Side-chain swaps in a minibinder against MraZ

The target is the transcriptional regulator MraZ from Alphaproteobacteria.

Target sequence: MALFLSTYVNKVDKKGRVSVPAPFRTSLGHVTGGGPVELIVFRSLQANALDACSIDFLEQLSLALDNPDMPEDLRDTIETTVFGGSVRLQIDPEGRIIIPEPYLEFAGIGESISFVGRRKTFQLWDPAAFAAHEAQSRDVARANNISLSTVLARTSALARGAS

Starting binder sequence: SDLSGLSPQDQAFVRDAEDLNADHFDRILEEARRSPLGGEEAREEARYRARELVADYAEFFVFQAGDNPLYEEKLLEVIRNAYEKFLAQ

Modelled complex:
């Protein structure tokens, strides 16, 4: 089960190399003495950041696109931007990946990367940009009176309505 | 080694680096022992690969440490210790 939690910050060298945090490598299936592990990276649809995932997650997304109710334009958009715009990156024996320059440029990433867990996937951000995004998300939560109890209550109400 | 002067995240990075370095040098040795080249040729290939790895790690660790001299010292100690162990075998 791939679960990505927490935020980690690592430095990027001149070649675009950066360590993938050990907990994220574990979630991708890395084991000591095991075979190579890879991850899929694509440009985020909603932010100047990168999305990263396992091949298994991308396969699940691929199956979801086979839904006959999906609008053709939406399917084509996801196929073009996510599948067509993705790159497979190998995690080397030292736990590092090399991020291609066009992806770093899109995300505005310089000397450091924030690796941000998002449950089923993670994201790569310029650290200052992520700090601003996080602050804005907290402002939204306060403005809309969002809390964990509110979220859990909505889930319980939906479950009752669905049954 | 004493990592108490480092942040918890930096301590975790050093410990992860120790495991990864040890594993990588062990694989170089294992591949040399199984090499069809055999003997001195296999050892020379392993030494070449080990030197390339040391150079690569040292460069990477300096960037990782940034302006933190204790962190740099501890990271460079990782690769030095792994390499010395490799040479002794």

All structures and outcomes here are computed predictions, with no experiment to confirm them.

Round 1 makes two swaps in the binder's first helix, Asp23Ala and His24Ala. Asp23 rests against target Thr32, and His24 hydrogen-bonds to target Glu94. Once both are made, the binder is predicted to grip the target more tightly than the starting design does. The alanines only graze the target, but salt bridges appear from binder Arg27, Asp56 and Glu59 to target Glu94, Lys15 and Lys14, respectively. Smaller side chains may let the binder settle differently, though neither swap can be credited alone. This variant becomes the incumbent, the base for further swaps.

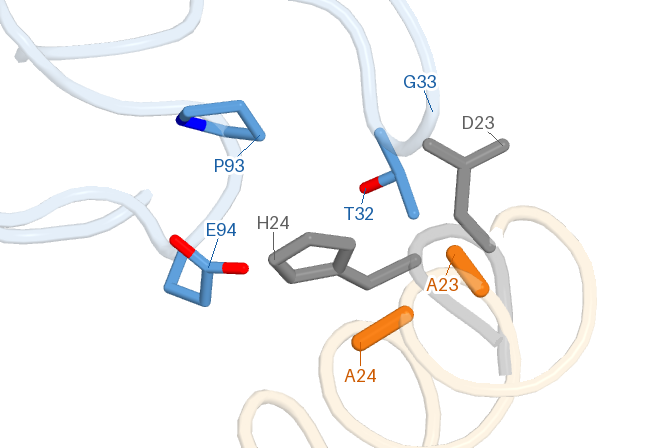
Asp23Ala and His24Ala near target Thr32, Gly33, Pro93 and Glu94, with old side chains gray, new ones orange and target residues blue. These views use one predicted model apiece and draw its polar contacts as dashes; a bond that most other predictions lack is treated as absent in the text.

Round 2 tries Tyr48Arg in the second helix, where the tyrosine has no stable contact with the target. Per the model, the swap probably leaves recognition of the target intact. Arginine finds no partner either, which may explain the indifference, and binder Glu59 loses its bridge to target Lys14 at no evident cost. The incumbent stays.

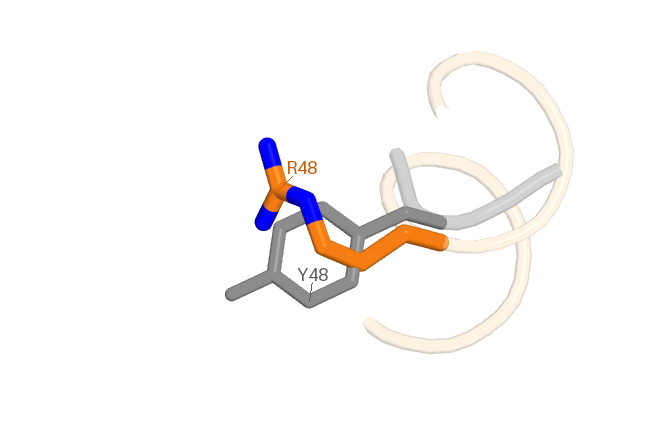
Tyr48Arg, with no target residue near enough to draw.

Round 3 tries Ala23Ile, where the alanine brushes target loop residues Thr32 and Gly33. The swap seems to diminish predicted affinity sharply. The model cannot place this binder with confidence, so there are no new contacts to read. A bulky side chain branched close to the backbone may not fit beside the loop.

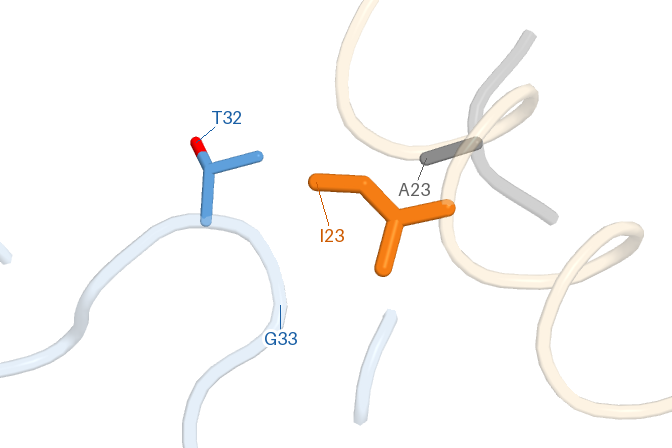
Ala23Ile beside target Thr32 and Gly33.

Round 4 pairs Phe13His in the first helix with Phe63Glu in the second. Phe13 lies against target Ser19, and Phe63 against target Asp13 and Lys14. According to the prediction, the pair makes the binder worse at holding the target. Glu63 keeps both neighbors and forms a salt bridge with Lys14, but His13 hardly reaches Ser19. Binder Arg27, Asp56 and Gln64 also lose their links to target Glu94, Lys15 and Asn10. These losses may outweigh the new bridge, though the two swaps' effects are not separated here.

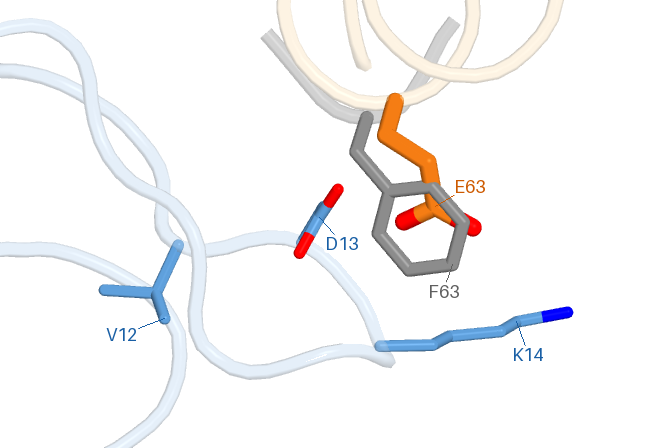
Phe63Glu beside target Val12, Asp13 and Lys14.

Round 5 tries Phe60Gln in the second helix, where the ring sits against target Asp13, Arg17 and Arg96. In the model, this is likely a large setback. No reliable docking emerges. Arginines offer flat faces and hydrocarbon stems for a ring to lie on, and a smaller, polar glutamine presumably covers them poorly.

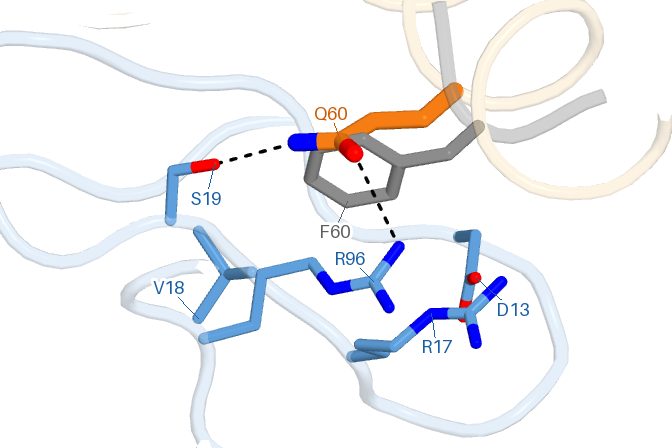
Phe60Gln among target Asp13, Arg17, Val18, Ser19 and Arg96.

Round 6 tries Asp56Pro, replacing a second-helix residue that forms salt bridges with target Lys15, Arg17 and Arg96. With this swap, the binder is expected to grip the target far more loosely than the incumbent does. Its placement becomes uncertain. Proline removes the negative charge facing this basic patch and also tends to break helices, and either effect could be responsible.

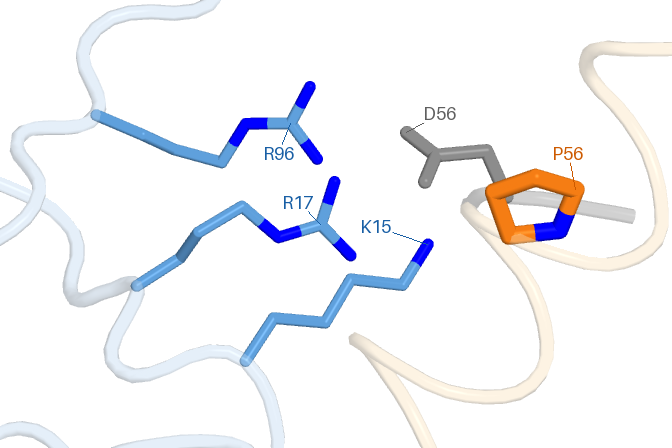
Asp56Pro, overlaid on the incumbent's pose, near target Lys15, Arg17 and Arg96.

Round 7 tries Phe13His alone, changing the ring that meets target Ser19. Per the model, it probably impairs recognition of the target. The histidine only skims target Asn10, and the three salt bridges gained in round 1 disappear, despite new contacts elsewhere. The larger, nonpolar phenylalanine may seat the helix better on the target strand. This swap could by itself account for the decline in round 4.

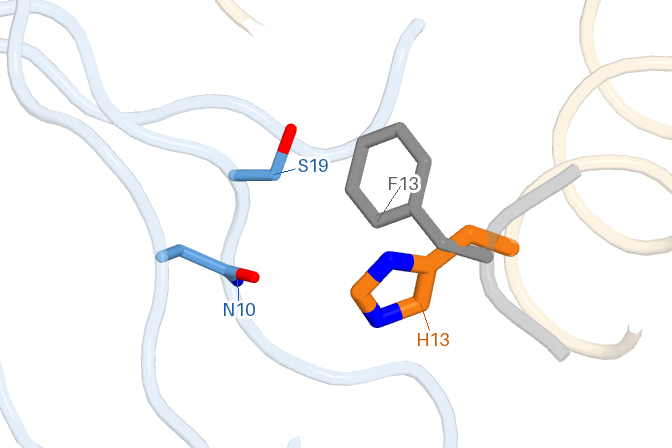
Phe13His near target Asn10 and Ser19.

Round 8 tries Tyr57Met in the second helix, where the tyrosine leans on target Glu94. The swap seems to enhance predicted affinity. Methionine keeps that contact, and binder Asn21 gains a hydrogen bond to Glu94, while the bridges from binder Arg27 to Glu94 and from binder Asp56 to target Lys15 drop away. A slimmer, flexible chain may give the glutamate room to reach Asn21. Met57 joins the two alanines in the incumbent.

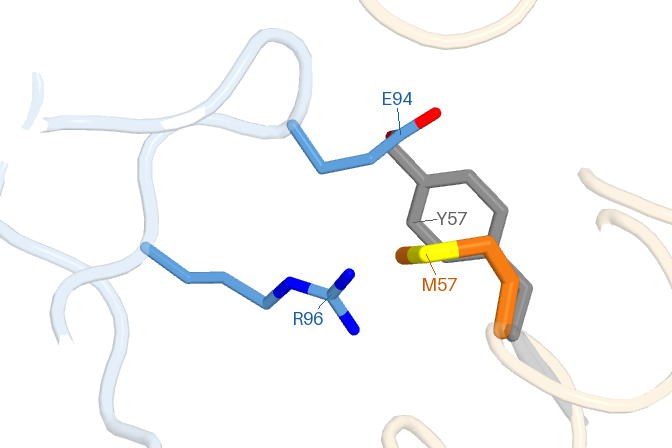
Tyr57Met beside target Glu94 and Arg96.

Round 9 tries Phe63Val, at the ring touching target Asp13 and Lys14. According to the prediction, it makes the binder better at holding the target. Valine retains only the Asp13 contact, and nothing is gained elsewhere, so the contacts do not explain the result. Val63 is carried into the incumbent.

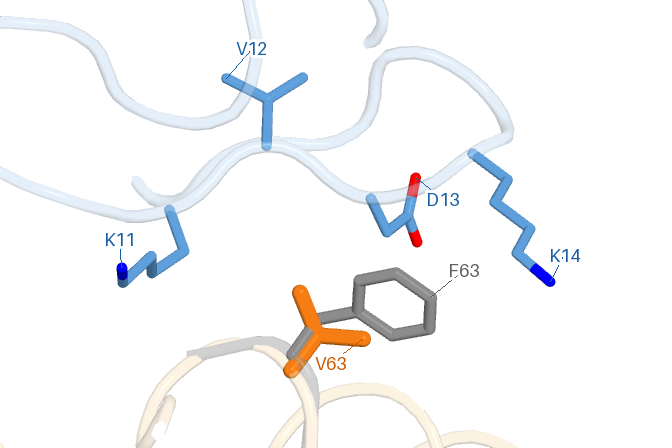
Phe63Val alongside target Lys11, Val12, Asp13 and Lys14.

Round 10 tries Phe60Trp. In the incumbent, Phe60 nestles against target Arg17, Val18 and Arg96. By the model's estimate, the swap is likely a setback. Tryptophan additionally reaches target Asp13 and Ser19, but binder Leu20 parts from target Thr32, and binder Gln64 loses its hydrogen bond to target Asn10. The bigger ring may win local contact by nudging other parts of the interface out of place.

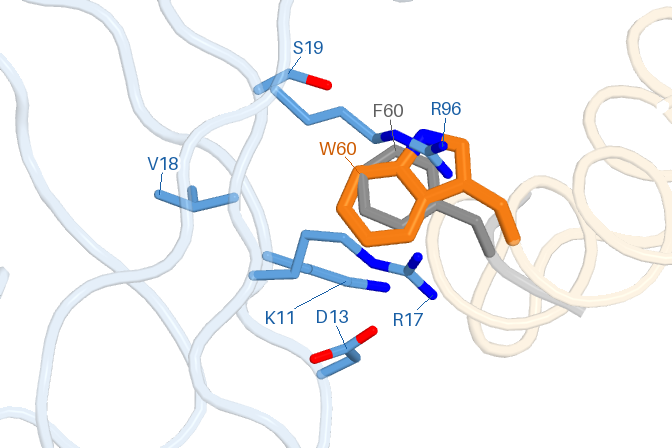
Phe60Trp among target Asp13, Arg17, Val18, Ser19 and Arg96.

Round 11 combines Asn21Lys in the first helix with Met57Tyr in the second. Both old residues meet target Glu94, Asn21 through a hydrogen bond and Met57 through packing. Once the pair is in, the modelled grip is far looser than the incumbent's. Binder Lys21 and Arg27 both form salt bridges with Glu94, and Tyr57 touches target Glu94 and Arg96, while binder Leu20 leaves target Thr32. Extra charge pairs apparently cannot replace the earlier fit, though the size of the loss cannot be assigned to either swap.

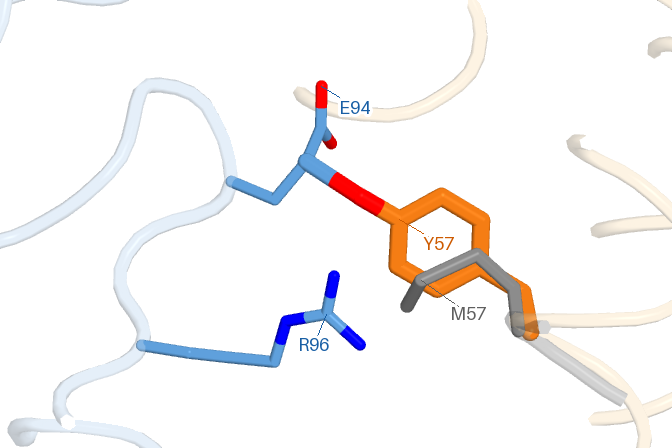
Met57Tyr beside target Glu94 and Arg96.

Round 12 tries Asn21Met, again at the amide that hydrogen-bonds to target Glu94. Per the model, it probably impairs recognition of the target severely. No trustworthy arrangement of the complex results. Methionine's side chain cannot donate that bond, and together with the lysine variant this suggests that the site suits a short, neutral donor.

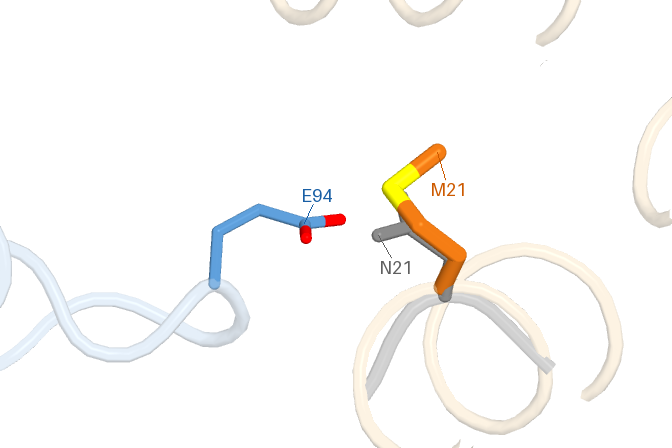
Asn21Met, overlaid on the incumbent's pose, near target Glu94.

Round 13 tries Leu20Phe in the first helix, where the leucine touches target loop residues Thr32 and Glu94. The swap seems to diminish computed affinity greatly. Phenylalanine keeps only Glu94, and binder Asn21 loses its hydrogen bond to that residue. New contacts from binder Arg27 to target Pro93 and Glu94, and from binder Phe60 to target Ser19, do not compensate. The rigid ring may shift the binder against these loops.

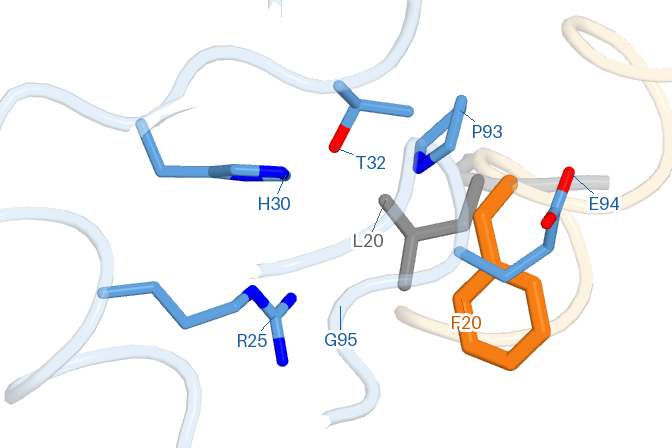
Leu20Phe among target Arg25, His30, Thr32, Pro93 and Glu94.

Round 14 tries Leu20Tyr, replacing the same leucine between target Thr32 and Glu94. According to the prediction, it makes the binder worse at holding the target, though less drastically than phenylalanine does. Tyrosine likewise keeps only Glu94, which again trades binder Asn21 for binder Arg27. Ring shape is a plausible shared problem, but the contacts do not clearly show why tyrosine costs less.

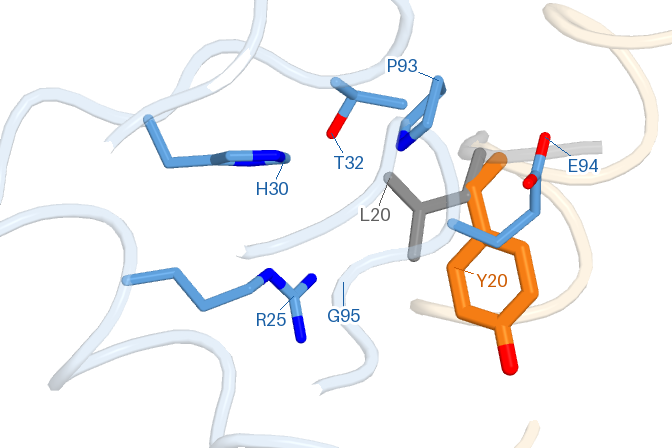
Leu20Tyr among target Arg25, His30, Thr32, Pro93 and Glu94.

Round 15 pairs Asp16Ile with Val63Arg. Asp16, in the first helix, touches target Ala22 and forms a salt bridge with target Arg25, while Val63 rests on target Asp13. The pair is likely a major setback for predicted binding. The model settles on no dependable placement. Isoleucine cannot pair with Arg25, and arginine brings bulk and positive charge near target Lys14, so either swap or both may be at fault.

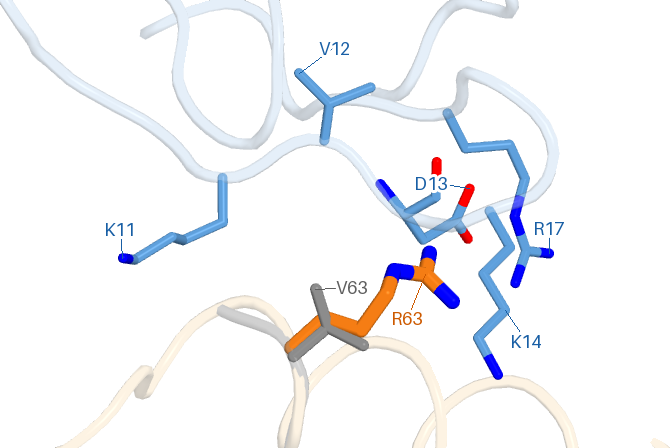
Val63Arg, overlaid on the incumbent's pose, near target Lys11, Asp13, Lys14 and Arg17.

Round 16 tries Met57Leu, where the methionine lies against target Glu94. Once it is made, the binder is predicted to grip more loosely than the incumbent does. Leucine still touches Glu94, and binder Phe60 picks up target Ser19, but binder Asn21 loses its hydrogen bond. That bond is also absent with tyrosine here, which suggests that methionine's unbranched shape matters more than hydrophobicity alone.

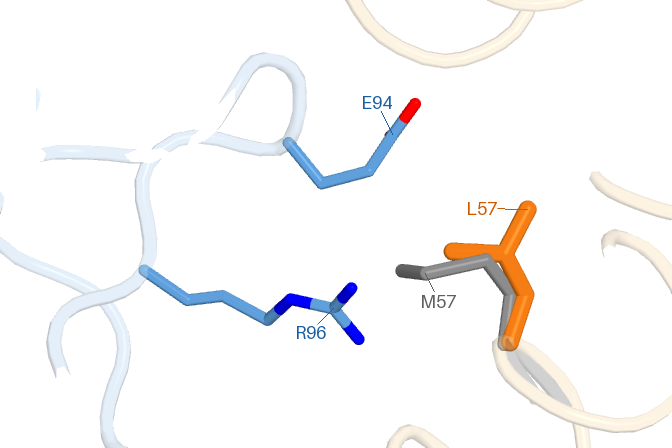
Met57Leu beside target Glu94 and Arg96.

Round 17 combines Phe13Gln and Phe60Asn. Phe13 contacts target Ser19, and Phe60 contacts target Arg17, Val18 and Arg96. Per the model, the combination probably impairs recognition of the target badly. The binder can no longer be positioned with confidence. Two small amides presumably cannot cover the target's strands as the rings do, in line with earlier single swaps at both sites, though each one's share is unknown.

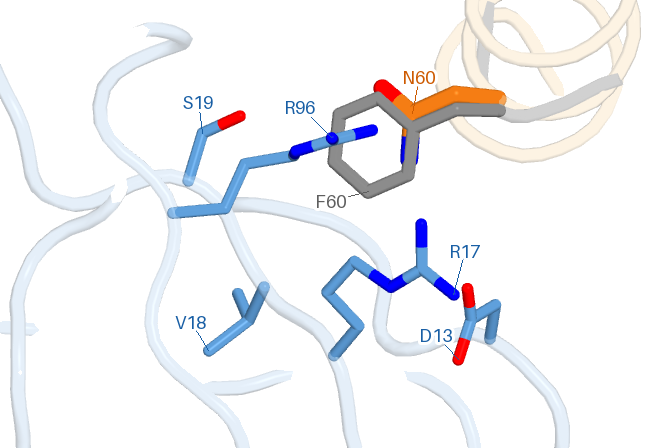
Phe60Asn among target Asp13, Arg17, Val18, Ser19 and Arg96.

Round 18 tries Leu20Met, at the leucine spanning target Thr32 and Glu94. The swap seems to diminish modelled affinity. Methionine keeps both contacts and adds target His30, and binder Phe60 gains target Ser19, yet binder Asn21 again loses its bond to Glu94. Every replacement of Leu20 shares that loss, so leucine may set the spacing the bond requires.

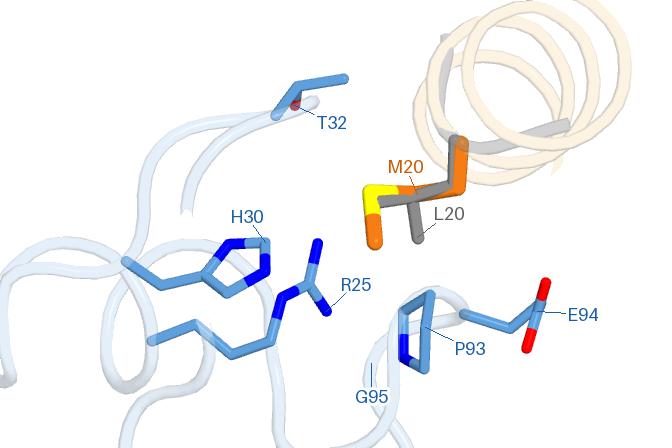
Leu20Met among target Arg25, His30, Thr32, Pro93 and Glu94.

The best design overall is the incumbent from round 9, carrying Asp23Ala, His24Ala, Tyr57Met and Phe63Val. It has a confidently modelled interface and is predicted to bind far better than the starting design.

Final binder sequence: SDLSGLSPQDQAFVRDAEDLNAAAFDRILEEARRSPLGGEEAREEARYRARELVADMAEFFVVQAGDNPLYEEKLLEVIRNAYEKFLAQ

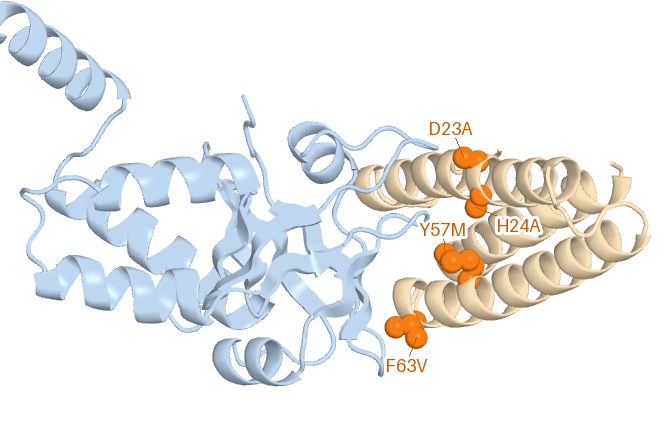
The final complex, with the target pale blue, the binder pale orange and side chains that differ from the start as orange spheres.

Against MraZ, the predictions favor phenylalanine at binder positions 13 and 60, the first on target Ser19 and the second over target Arg17, Val18 and Arg96. Around target Glu94, they favor a closely fitted trio on the binder: leucine at 20, asparagine at 21 as a hydrogen-bond donor, and flexible methionine at 57. They also prefer compact side chains beside the target's loops, with valine at binder position 63 and alanines, introduced as a pair, at 23 and 24.

The favored design keeps binder Asp56 against target Arg17 and Arg96, and binder Asp16 against target Arg25, although no swap cleanly isolates either charge. Binder Gln64 hydrogen-bonds to target Asn10 and the Lys11 backbone, and binder Gln9 touches target Tyr8, but neither glutamine is varied.

On the binder, the predictions argue against polar replacements at 13 or 60, tryptophan at 60, rings or methionine at 20, methionine at 21, isoleucine at 23, proline at 56, and leucine or tyrosine at 57. Added contacts and salt bridges are an unreliable guide on their own, since variants that gain them while losing the hydrogen bond from binder Asn21 to target Glu94 are consistently predicted to bind less well.